Reshaping a Nanobody Against a NusG Family Protein

The surface in question is a patch where a helix, several strands and neighbouring loops of the target meet, mostly greasy but edged with charged and polar groups. The target is a transcription termination/antitermination NusG family protein from Collinsella aerofaciens, possibly a single domain of it. The binder is a nanobody. No measured binding data enter this document: the structures, and every effect described, are computed.

Target sequence: MLVWYVIQVINGREDVVRERIERMVPADAMQELFYPQYQTEIKVHGEWVNTTKPLFPGYLICDTADPRTVQQYLLRMDDFARVLSQDGQFVPLAKEEAQLIGSFTHRGGPRSAHERGPKRR
Starting nanobody: EVQLVESGGGLVQAGGSLRLSCAASGSISNNNFLGWYRQAPGKQRVVVASILDDDTKTYSNSVKGRFTISRDNAKNTVYLQMNSLKPEDTAVYYCWLMRLITTTYWGQGTQVTVSS

Predicted starting complex, target first:
């Protein structure tokens, strides 16, 4: 079973901070780190074009069995990054939340195009 | 904070159609994940369909082409049109909303039973 945690970062710094976390945190403490994105369409000059959007700006997804150790490494960084917690405990994503994110994303990269619905704006 | 109320479930013969509705007590127009999950007897709850506020949609392979998710922001309601129903679609269907990545709301569920 995947156990995903959320790492909050500054909006707009997701790729830079993800790369730095990947260098700083040992591979045995963190199995995967990604910025969840999805593919969609926007209208440009009357034409629909494919584009990639973040699912959750300011948030990274971390696959780890040990979020406490990950957080300890984050505290050593100059960049703002923290594993989200509630009431003093690191809160993993529920299985259903992970399924939803997985349905829109490809782990570690932009999501492939989904079904094109009826006309989009 | 947000309450979700499902309706439209029931008993239907295979090949039939049902339309599920999910009314939210608050606005659904802010960058929300909206979706439908189902839980068949003895199985885990799994995603069926989801929609983002830009109308980007996903469907599980088992329902693609038969189910359509949609929403009406003026009524704060999300719908699931279920066509060509099969006995395998029998489950409790749950409406689901994620307002922020850490804030999730569930409805109470509505039973759908498809007889052969």
């Amino acid at each position: 079973m995947l156990v995903w945690y959320v790492i909050q970062v500054i909006n707009g710094r997701e790729d830079v901070v993800r790369e730095r976390i990947e260098r700083m945190v040992p591979a045995d403490a963190m199995q995967e780190l990604f910025y969840p994105q999805y593919q969609t369409e926007i209208k440009v000059h009357g034409e629909w074009v494919n584009t990639t959007k973040p699912l959750f700006p300011g948030y990274l997804i971390c696959d780890t069995a040990d979020p406490r150790t990950v957080q300890q490494y984050l505290l050593r960084m100059d960049d703002f990054a923290r594993v989200l917690s509630q009431d003093g405990q690191f809160v993993p994503l529920a299985k259903e939340e992970a399924q939803l994110i997985g349905s829109f994303t490809h782990r570690g990269g932009p999501r492939s195009a989904h079904e094109r619905g009826p006309k989009r704006r | 904070e947000v309450q979700l109320v499902e309706s439209g479930g029931g008993l239907v013969q295979a090949g039939g159609s049902l339309r599920l509705s999910c009314a939210a007590s608050g606005s659904i127009s802010n960058n929300n994940f909206l979706g439908w999950y189902r839980q068949a007897p003895g199985k885990q709850r799994v995603v069926v369909a989801s929609i983002l506020d830009d109308d980007t949609k996903t469907y599980s392979n088992s329902v693609k082409g038969r189910f359509t998710i949609s929403r009406d922001n003026a009524k704060n309601t999300v719908y699931l049109q279920m066509n060509s129903l099969k006995p395998e679609d029998t489950a409790v269907y749950y409406c689901w909303l994620m307002r922020l990545i850490t804030t999730t709301y569930w409805g109470q569920g509505t039973q759908v039973t498809v007889s052969s």

Residues are numbered sequentially along each chain, not by an antibody numbering scheme.

On the target, the helix offers Glu96, Glu97, Gln99, Leu100 and Phe104; the strands offer Val6, Tyr38, Thr40, Lys53 and Tyr59; the loops add Leu55 and Phe56. In the starting model, the binder's CDR2 lies over Tyr38 and Phe104, with its Asp54 reaching Lys53. CDR3 covers Val6, Phe56 and Tyr59, while framework residues such as Arg45 and Trp106 meet Glu96. This starting nanobody is the first baseline. Each variant is compared with the baseline of the moment and replaces it only if its predicted binding is better.

1. Where does the Asp54Gly variant land relative to the baseline? Below it, by prediction, so the baseline stays. Asp54 is in the binder's CDR2, where it hydrogen-bonds to the target's Tyr38 and forms a salt bridge with the target's Lys53. Gly54 keeps no lasting contact, probably because it has no side chain with which to answer the lysine's charge. The binder also shifts: its Asp53 picks up a hydrogen bond to Tyr38, but its Phe33 loses Leu100 and Phe104 of the target.

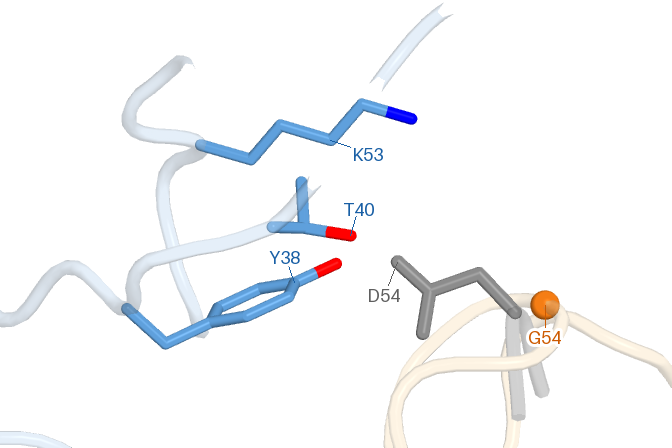
Asp54Gly in close-up, with the old side chain gray, the new one orange and the target's Tyr38, Thr40 and Lys53 blue. Dashes in these pictures mark polar contacts in a single prediction; only those that persist from model to model count as bonds in the text.

2. Could Asp54Ala + Thr56Asn + Leu100Gln give the binder a tighter hold on the target? No, a looser hold is predicted, and the baseline stays. In CDR2, Ala54 loses the links to the target's Tyr38 and Lys53. Asn56 gives up Thr56's contact with Tyr38 and its hydrogen bond to Thr40, though its side chain now hydrogen-bonds to the backbone of Gln39. In CDR3, residue 100 only grazes the target's Phe56 before and after. The lost charge pairing at 54 is a plausible reason, but the three mutations can't be separated here.

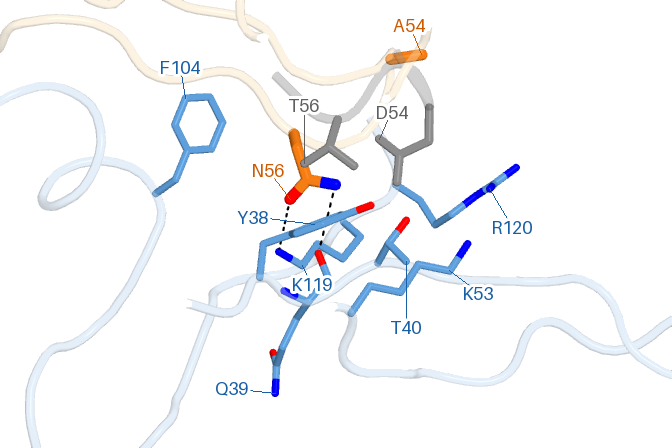
Asp54Ala and Thr56Asn in close-up, with target residues including Tyr38, Gln39, Thr40, Lys53 and Phe104.

3. Is Thr56Ile likely to be harmful to binding? Yes, likely harmful, so the baseline is unchanged. Thr56 sits in CDR2 against the target's Tyr38 and Phe104 and hydrogen-bonds to Thr40. Ile56 still lies against all three residues, but a purely hydrocarbon side chain can't form that hydrogen bond, which may be the cost. The model also loses the salt bridge between the binder's Arg45 and the target's Glu96, away from the mutation.

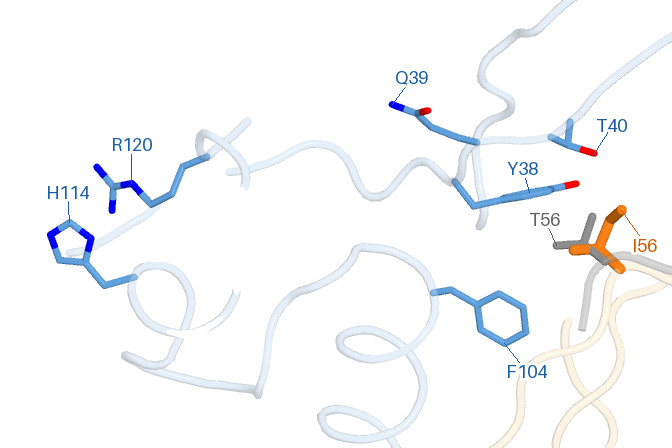
Thr56Ile in close-up, with target residues including Tyr38, Gln39, Thr40 and Phe104.

4. What's the verdict on Asp54Glu + Thr58Lys + Ile101Pro? Unfavourable, with weaker predicted binding; nothing is carried forward. Glu54 keeps the negative charge but no lasting contact with the target, while the neighbouring Asp53 takes over a salt bridge to Lys53. Lys58, at the end of CDR2, touches Tyr38 and Phe104, and its side chain hydrogen-bonds to Phe104's backbone. Pro101, in CDR3, keeps Ile101's contacts with Val6, Phe56 and Tyr59. The binder shifts, and its Tyr37 lets go of the target's Glu96. With gains and losses mixed, the contacts don't single out a culprit.

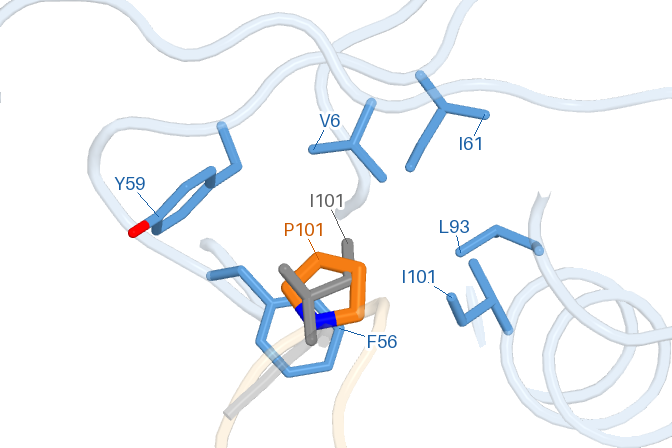
Ile101Pro in close-up, with the target's Val6, Phe56, Tyr59, Ile61, Leu93 and Ile101.

5. Is binding to the target preserved in the Ser50Asp variant? No, it's greatly reduced in the prediction, and the baseline stays. Ser50 is a small residue at the start of CDR2, resting against the target's Phe104. With Asp50, the model no longer settles on a dependable placement, so its contacts can't be read. A likely reason is that a negative charge is poorly suited to a spot facing a greasy aromatic ring.

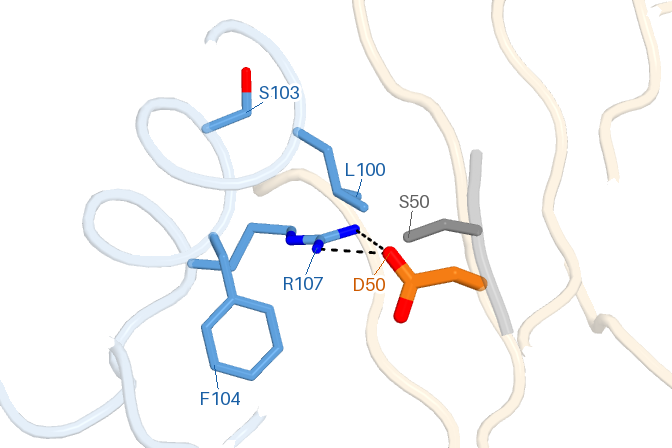
Ser50Asp in close-up, with the target's Leu100, Ser103, Phe104 and Arg107.

6. Tell me whether Lys57Val affects how the binder binds the target. It doesn't appear to: predicted binding is about the same, and the baseline is kept. Lys57, in CDR2, has no lasting contact with the target. Val57 comes to rest against the target's Glu115, but a hydrocarbon side chain beside a charged one probably offers little. This position looks peripheral.

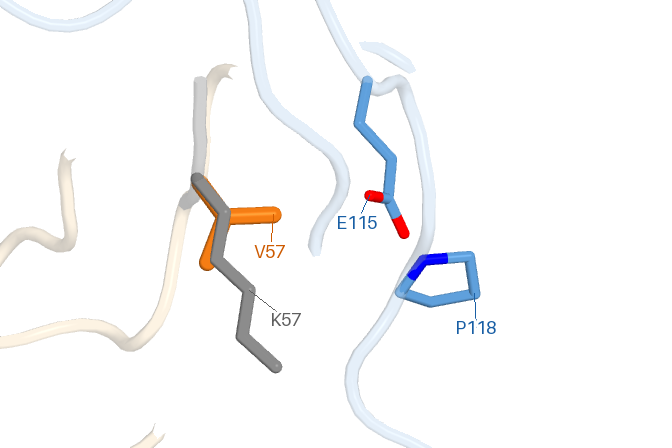
Lys57Val in close-up, with the target's Glu115 and Pro118.

7. Where does the Phe33Ala + Ile101Pro + Thr102Leu variant land relative to the baseline? Above it, by prediction, and it becomes the new baseline. In CDR1, Ala33 keeps only the target's Leu100 of the four residues that Phe33 touched, giving up Leu55, Phe56 and Phe104. In CDR3, Pro101 holds the same three neighbours as Ile101. The clearest gain is next door: Thr102 merely brushes Leu84, whereas Leu102 lies against Leu84, Val91 and Leu93, and its backbone hydrogen-bonds to Glu97. A greasy side chain among greasy neighbours fits the improvement, though the mutations arrive together and the credit stays shared.

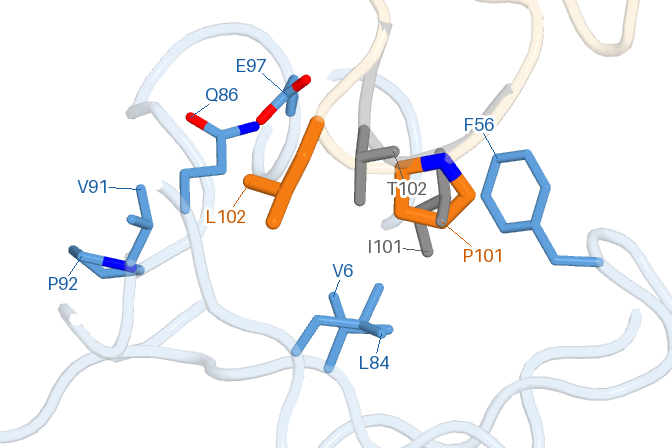
Ile101Pro and Thr102Leu in close-up, with target residues including Val6, Phe56, Leu84, Val91 and Glu97.

8. Could Asp53Gly give the binder a tighter hold on the target? No, the hold is predicted to stay similar, and the baseline remains. Asp53 sits in CDR2 without a lasting contact, and Gly53 doesn't make one either. The binder's Asn32 loses its touch on the target's Phe56, yet the prediction hardly moves. Removing a side chain that isn't engaged would be expected to cost little.

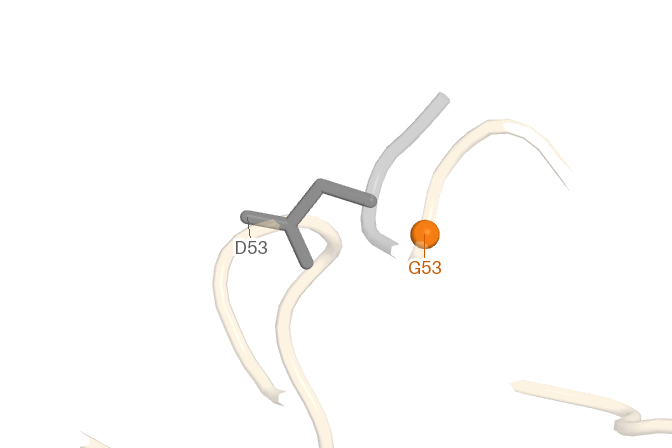
Asp53Gly in close-up, with no target residue close enough to be drawn.

9. Is Asp54Arg + Trp96Phe + Leu102Phe likely to be harmful to binding? Yes, likely harmful, so the baseline stands. Arg54 loses Asp54's hydrogen bond to Tyr38 and salt bridge to Lys53; it also puts a positive charge where the target already has one, a plausible handicap. In CDR3, Phe96 keeps the target's Leu100 but not Glu97, and Phe102 gains Val6 while losing Val91 and the backbone hydrogen bond to Glu97. Which mutation does the most damage is left open.

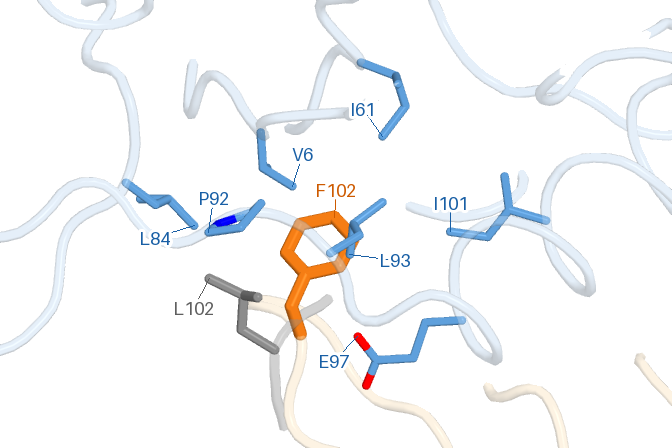
Leu102Phe in close-up, with target residues including Val6, Ile61, Leu84, Leu93 and Glu97.

10. What's the verdict on Leu52Gly + Leu100Ile + Leu102Met? Strongly unfavourable, with much weaker predicted binding, and the baseline is kept. Leu52 is the greasy centre of CDR2, set against the target's Tyr38, Leu55 and Phe104. In CDR3, Leu100 meets Tyr59, and Leu102 meets Leu84, Val91 and Leu93. The model finds no reliable placement for any of the three replacements. Gly52 removes a whole greasy side chain, which probably hurts, but the variant doesn't isolate it.

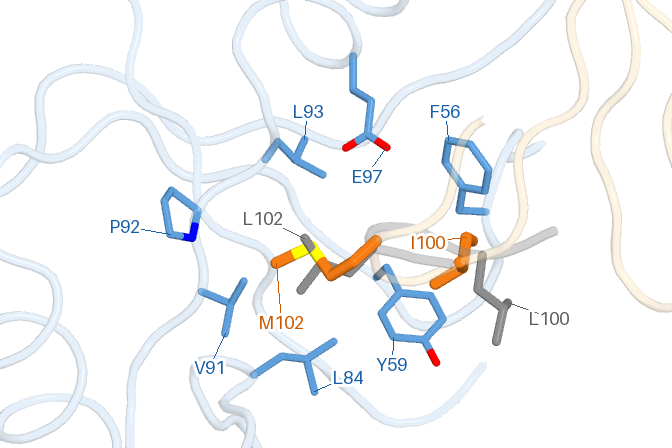
Leu100Ile and Leu102Met in close-up, with target residues including Phe56, Tyr59, Leu84, Leu93 and Glu97.

11. Is binding to the target preserved in the Asn31Ala + Asp53Gly + Thr58Lys variant? Preserved and improved, by prediction; all three mutations join the baseline. Ala31, in CDR1, has no lasting contact, just like Asn31. Gly53 only skims Tyr38 and Leu55, and Asp53Gly alone is neutral on the previous baseline. Thr58 rests against Phe104, while the longer, charged Lys58 hydrogen-bonds through its side chain to Gln39's backbone. The binder also shifts, so that its Asn32 side chain hydrogen-bonds to Leu55's backbone and its Ala33 trades Leu100 for Phe104. Lys58's new bond may help, but the gain belongs to the set.

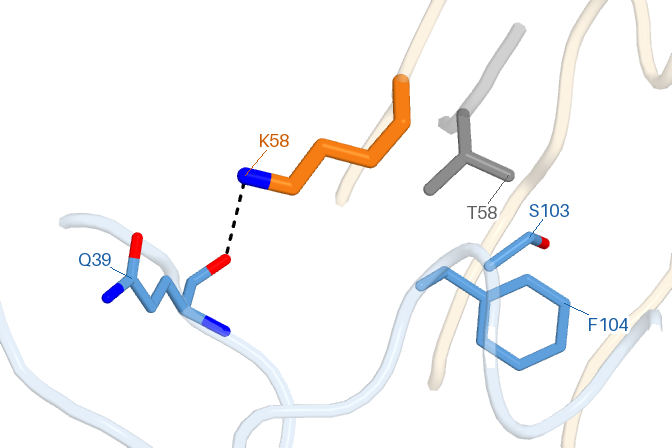
Thr58Lys in close-up, with the target's Gln39, Ser103 and Phe104.

12. Tell me whether Asn32Lys + Asp54Thr + Pro101Gly affects how the binder binds the target. It doesn't appear to: predicted binding is about the same, and the baseline stays. Lys32, in CDR1, keeps the contact with Phe56 but loses the hydrogen bond to Leu55's backbone. Asp54 only skims Tyr38 in this baseline, so Thr54 has little to lose. Gly101 makes only light contact with Tyr59 and Leu84. Meanwhile the binder's Leu100 reaches Pro57, and its Leu102 reaches Tyr59 and Ile101 of the target, which may offset the losses.

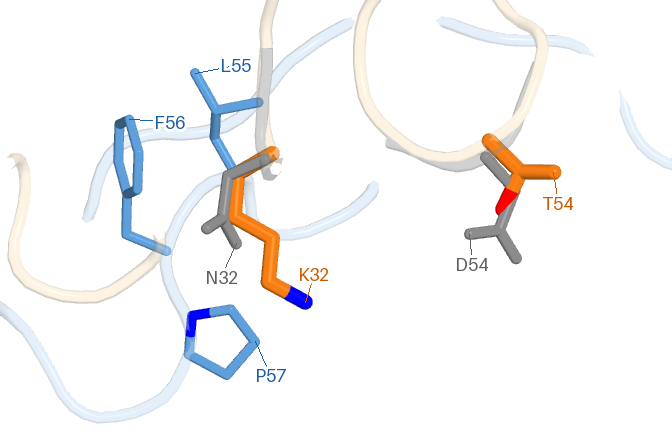
Asn32Lys and Asp54Thr in close-up, with the target's Leu55, Phe56 and Pro57.

13. Where does the Leu52Gln variant land relative to the baseline? Far below it, by prediction, so the baseline is untouched. Gln52 lies against the same two target residues as Leu52, Tyr38 and Phe104, so the contact list alone doesn't explain the drop. The likely difference is polarity: glutamine brings an amide group into a greasy setting, with no hydrogen bond to the target seen in return.

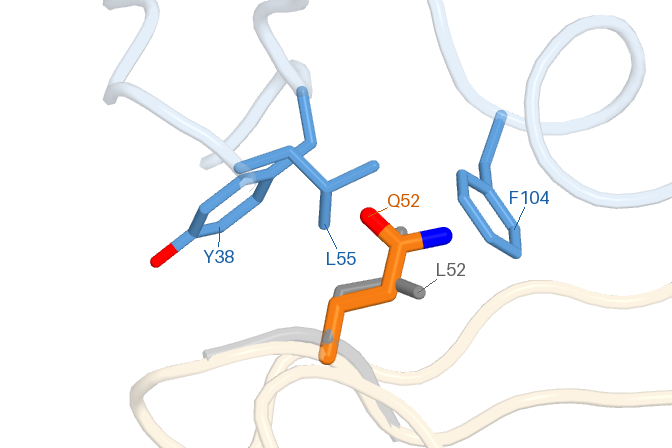
Leu52Gln in close-up, with the target's Tyr38, Leu55 and Phe104.

14. Could Lys58Leu give the binder a tighter hold on the target? No, the hold is predicted to stay similar, and Lys58 remains in the baseline. Leu58 gives up the hydrogen bond to Gln39's backbone and rests against Phe104 instead. Elsewhere, the binder's Pro101 gains Val6 and Phe56, while its Asn32 loses the hydrogen bond to Leu55's backbone. One polar contact seems to be exchanged for a greasy one of similar worth.

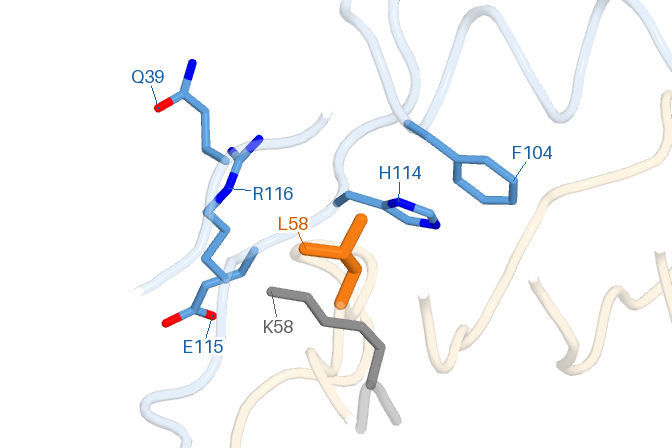
Lys58Leu in close-up, with target residues including Gln39, Phe104, Glu115 and Arg116.

15. Is Asn32Leu + Leu52Met + Gly53Met likely to be harmful to binding? No, likely neutral, and the baseline is kept. Leu32 still touches Phe56 but can't make Asn32's hydrogen bond to Leu55's backbone. Met52 holds both of Leu52's neighbours, Tyr38 and Phe104, and Met53 has no lasting contact. Methionine is greasy like leucine, which may be why position 52 accepts it in this set.

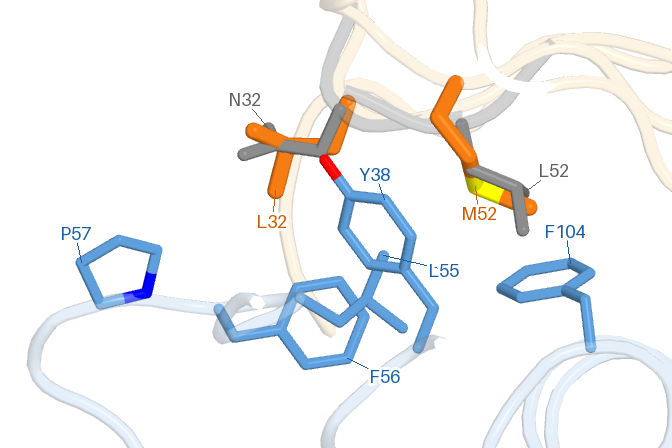
Asn32Leu and Leu52Met in close-up, with the target's Tyr38, Leu55, Phe56, Pro57 and Phe104.

16. What's the verdict on Ser50Gln + Thr56Arg + Leu102Phe? Unfavourable, with weaker predicted binding, so the baseline stays. Gln50 lies more firmly against Phe104 than Ser50, which just brushes it in this baseline. Arg56 loses Thr56's contacts with Thr40, including the hydrogen bond, and its side chain bonds to Gln39's backbone instead. Phe102 touches more target residues than Leu102, adding Tyr59, Ile61 and Ile101. More contacts don't bring a better prediction here, and nothing in them shows which mutation is to blame.

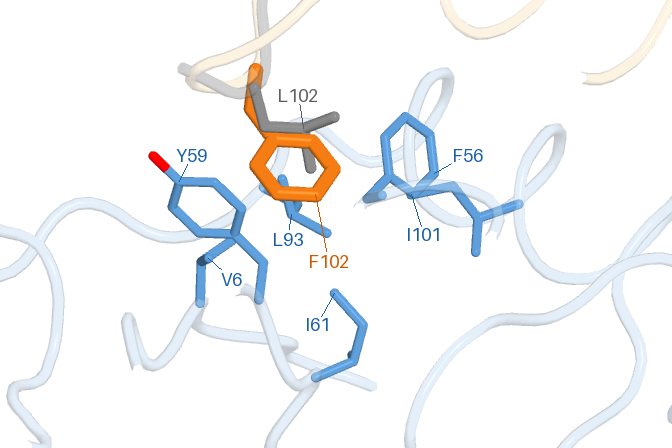
Leu102Phe in close-up, with the target's Val6, Phe56, Tyr59, Ile61, Leu93 and Ile101.

17. Is binding to the target preserved in the Ser50Arg variant? No, it's greatly reduced in the prediction, and the baseline stays. The small Ser50 only brushes Phe104, and the model can't place Arg50 dependably. Asp50 fares just as badly on the starting design, so a charge of either sign seems unwelcome beside this greasy ring. Arginine's bulk may add to the problem.

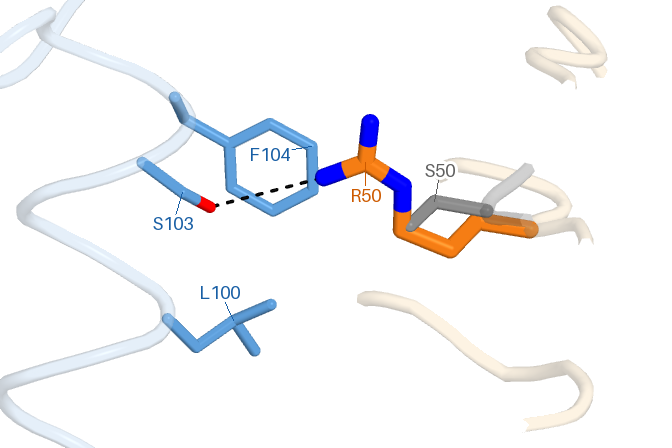
Ser50Arg in close-up, with the target's Leu100, Ser103 and Phe104.

18. Tell me whether Leu102Ile affects how the binder binds the target. It seems to: predicted binding improves, and Ile102 enters the baseline. In CDR3, Leu102 rests against Val6, Phe56 and Leu93. Ile102 keeps the first two and exchanges Leu93 for Ile61. The side chain stays greasy and the same size, so a better fit is possible, but the contacts alone don't explain the gain.

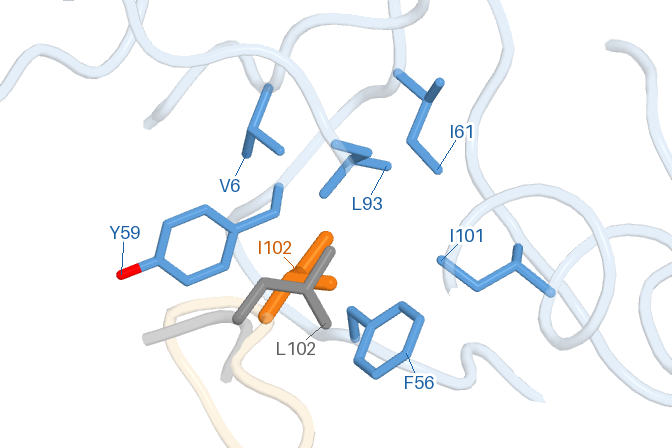
Leu102Ile in close-up, with the target's Val6, Phe56, Tyr59, Ile61, Leu93 and Ile101.

This last variant is the best design overall, predicted to bind far better than the starting nanobody. It carries Asn31Ala, Phe33Ala, Asp53Gly, Thr58Lys, Ile101Pro and Thr102Ile.

Final nanobody: EVQLVESGGGLVQAGGSLRLSCAASGSISNANALGWYRQAPGKQRVVVASILGDDTKKYSNSVKGRFTISRDNAKNTVYLQMNSLKPEDTAVYYCWLMRLPITTYWGQGTQVTVSS

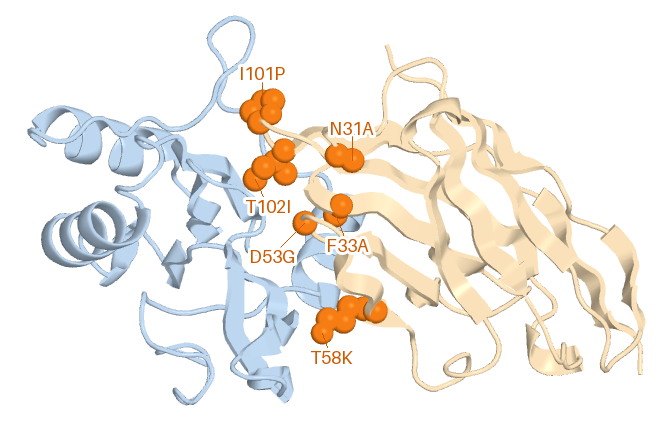
The whole final complex, with the target pale blue, the binder pale orange and the side chains that differ from the start shown as orange spheres.

What does this target want from a binder? The predictions favour a greasy core with a few polar anchors. At binder position 102, facing Val6, Phe56 and Ile61, they favour a branched hydrocarbon side chain: isoleucine beats leucine directly, while phenylalanine appears only in losing sets. Position 52, against Tyr38 and Phe104, needs a greasy side chain; leucine serves, methionine is tolerated within a neutral set, and glutamine alone is predicted to be very costly.

Position 50 is best left as a small, uncharged serine, since aspartate and arginine are each predicted to do great harm on their own. Position 56 favours threonine, which pairs contact with Tyr38 and a hydrogen bond to Thr40; isoleucine alone is worse. Asp54 matters in the starting design, where it answers Lys53, but seems less important once the binder has shifted.

Position 58 accepts lysine or leucine about equally in the later baseline. Positions 53 and 57 are forgiving, and 32 seems so too. Alanine at 33 and proline at 101 belong to the best design, but their separate effects are unknown. The main things to avoid are charge at position 50, polarity at position 52, and the assumption that a larger side chain with more contacts will always improve the predicted binding.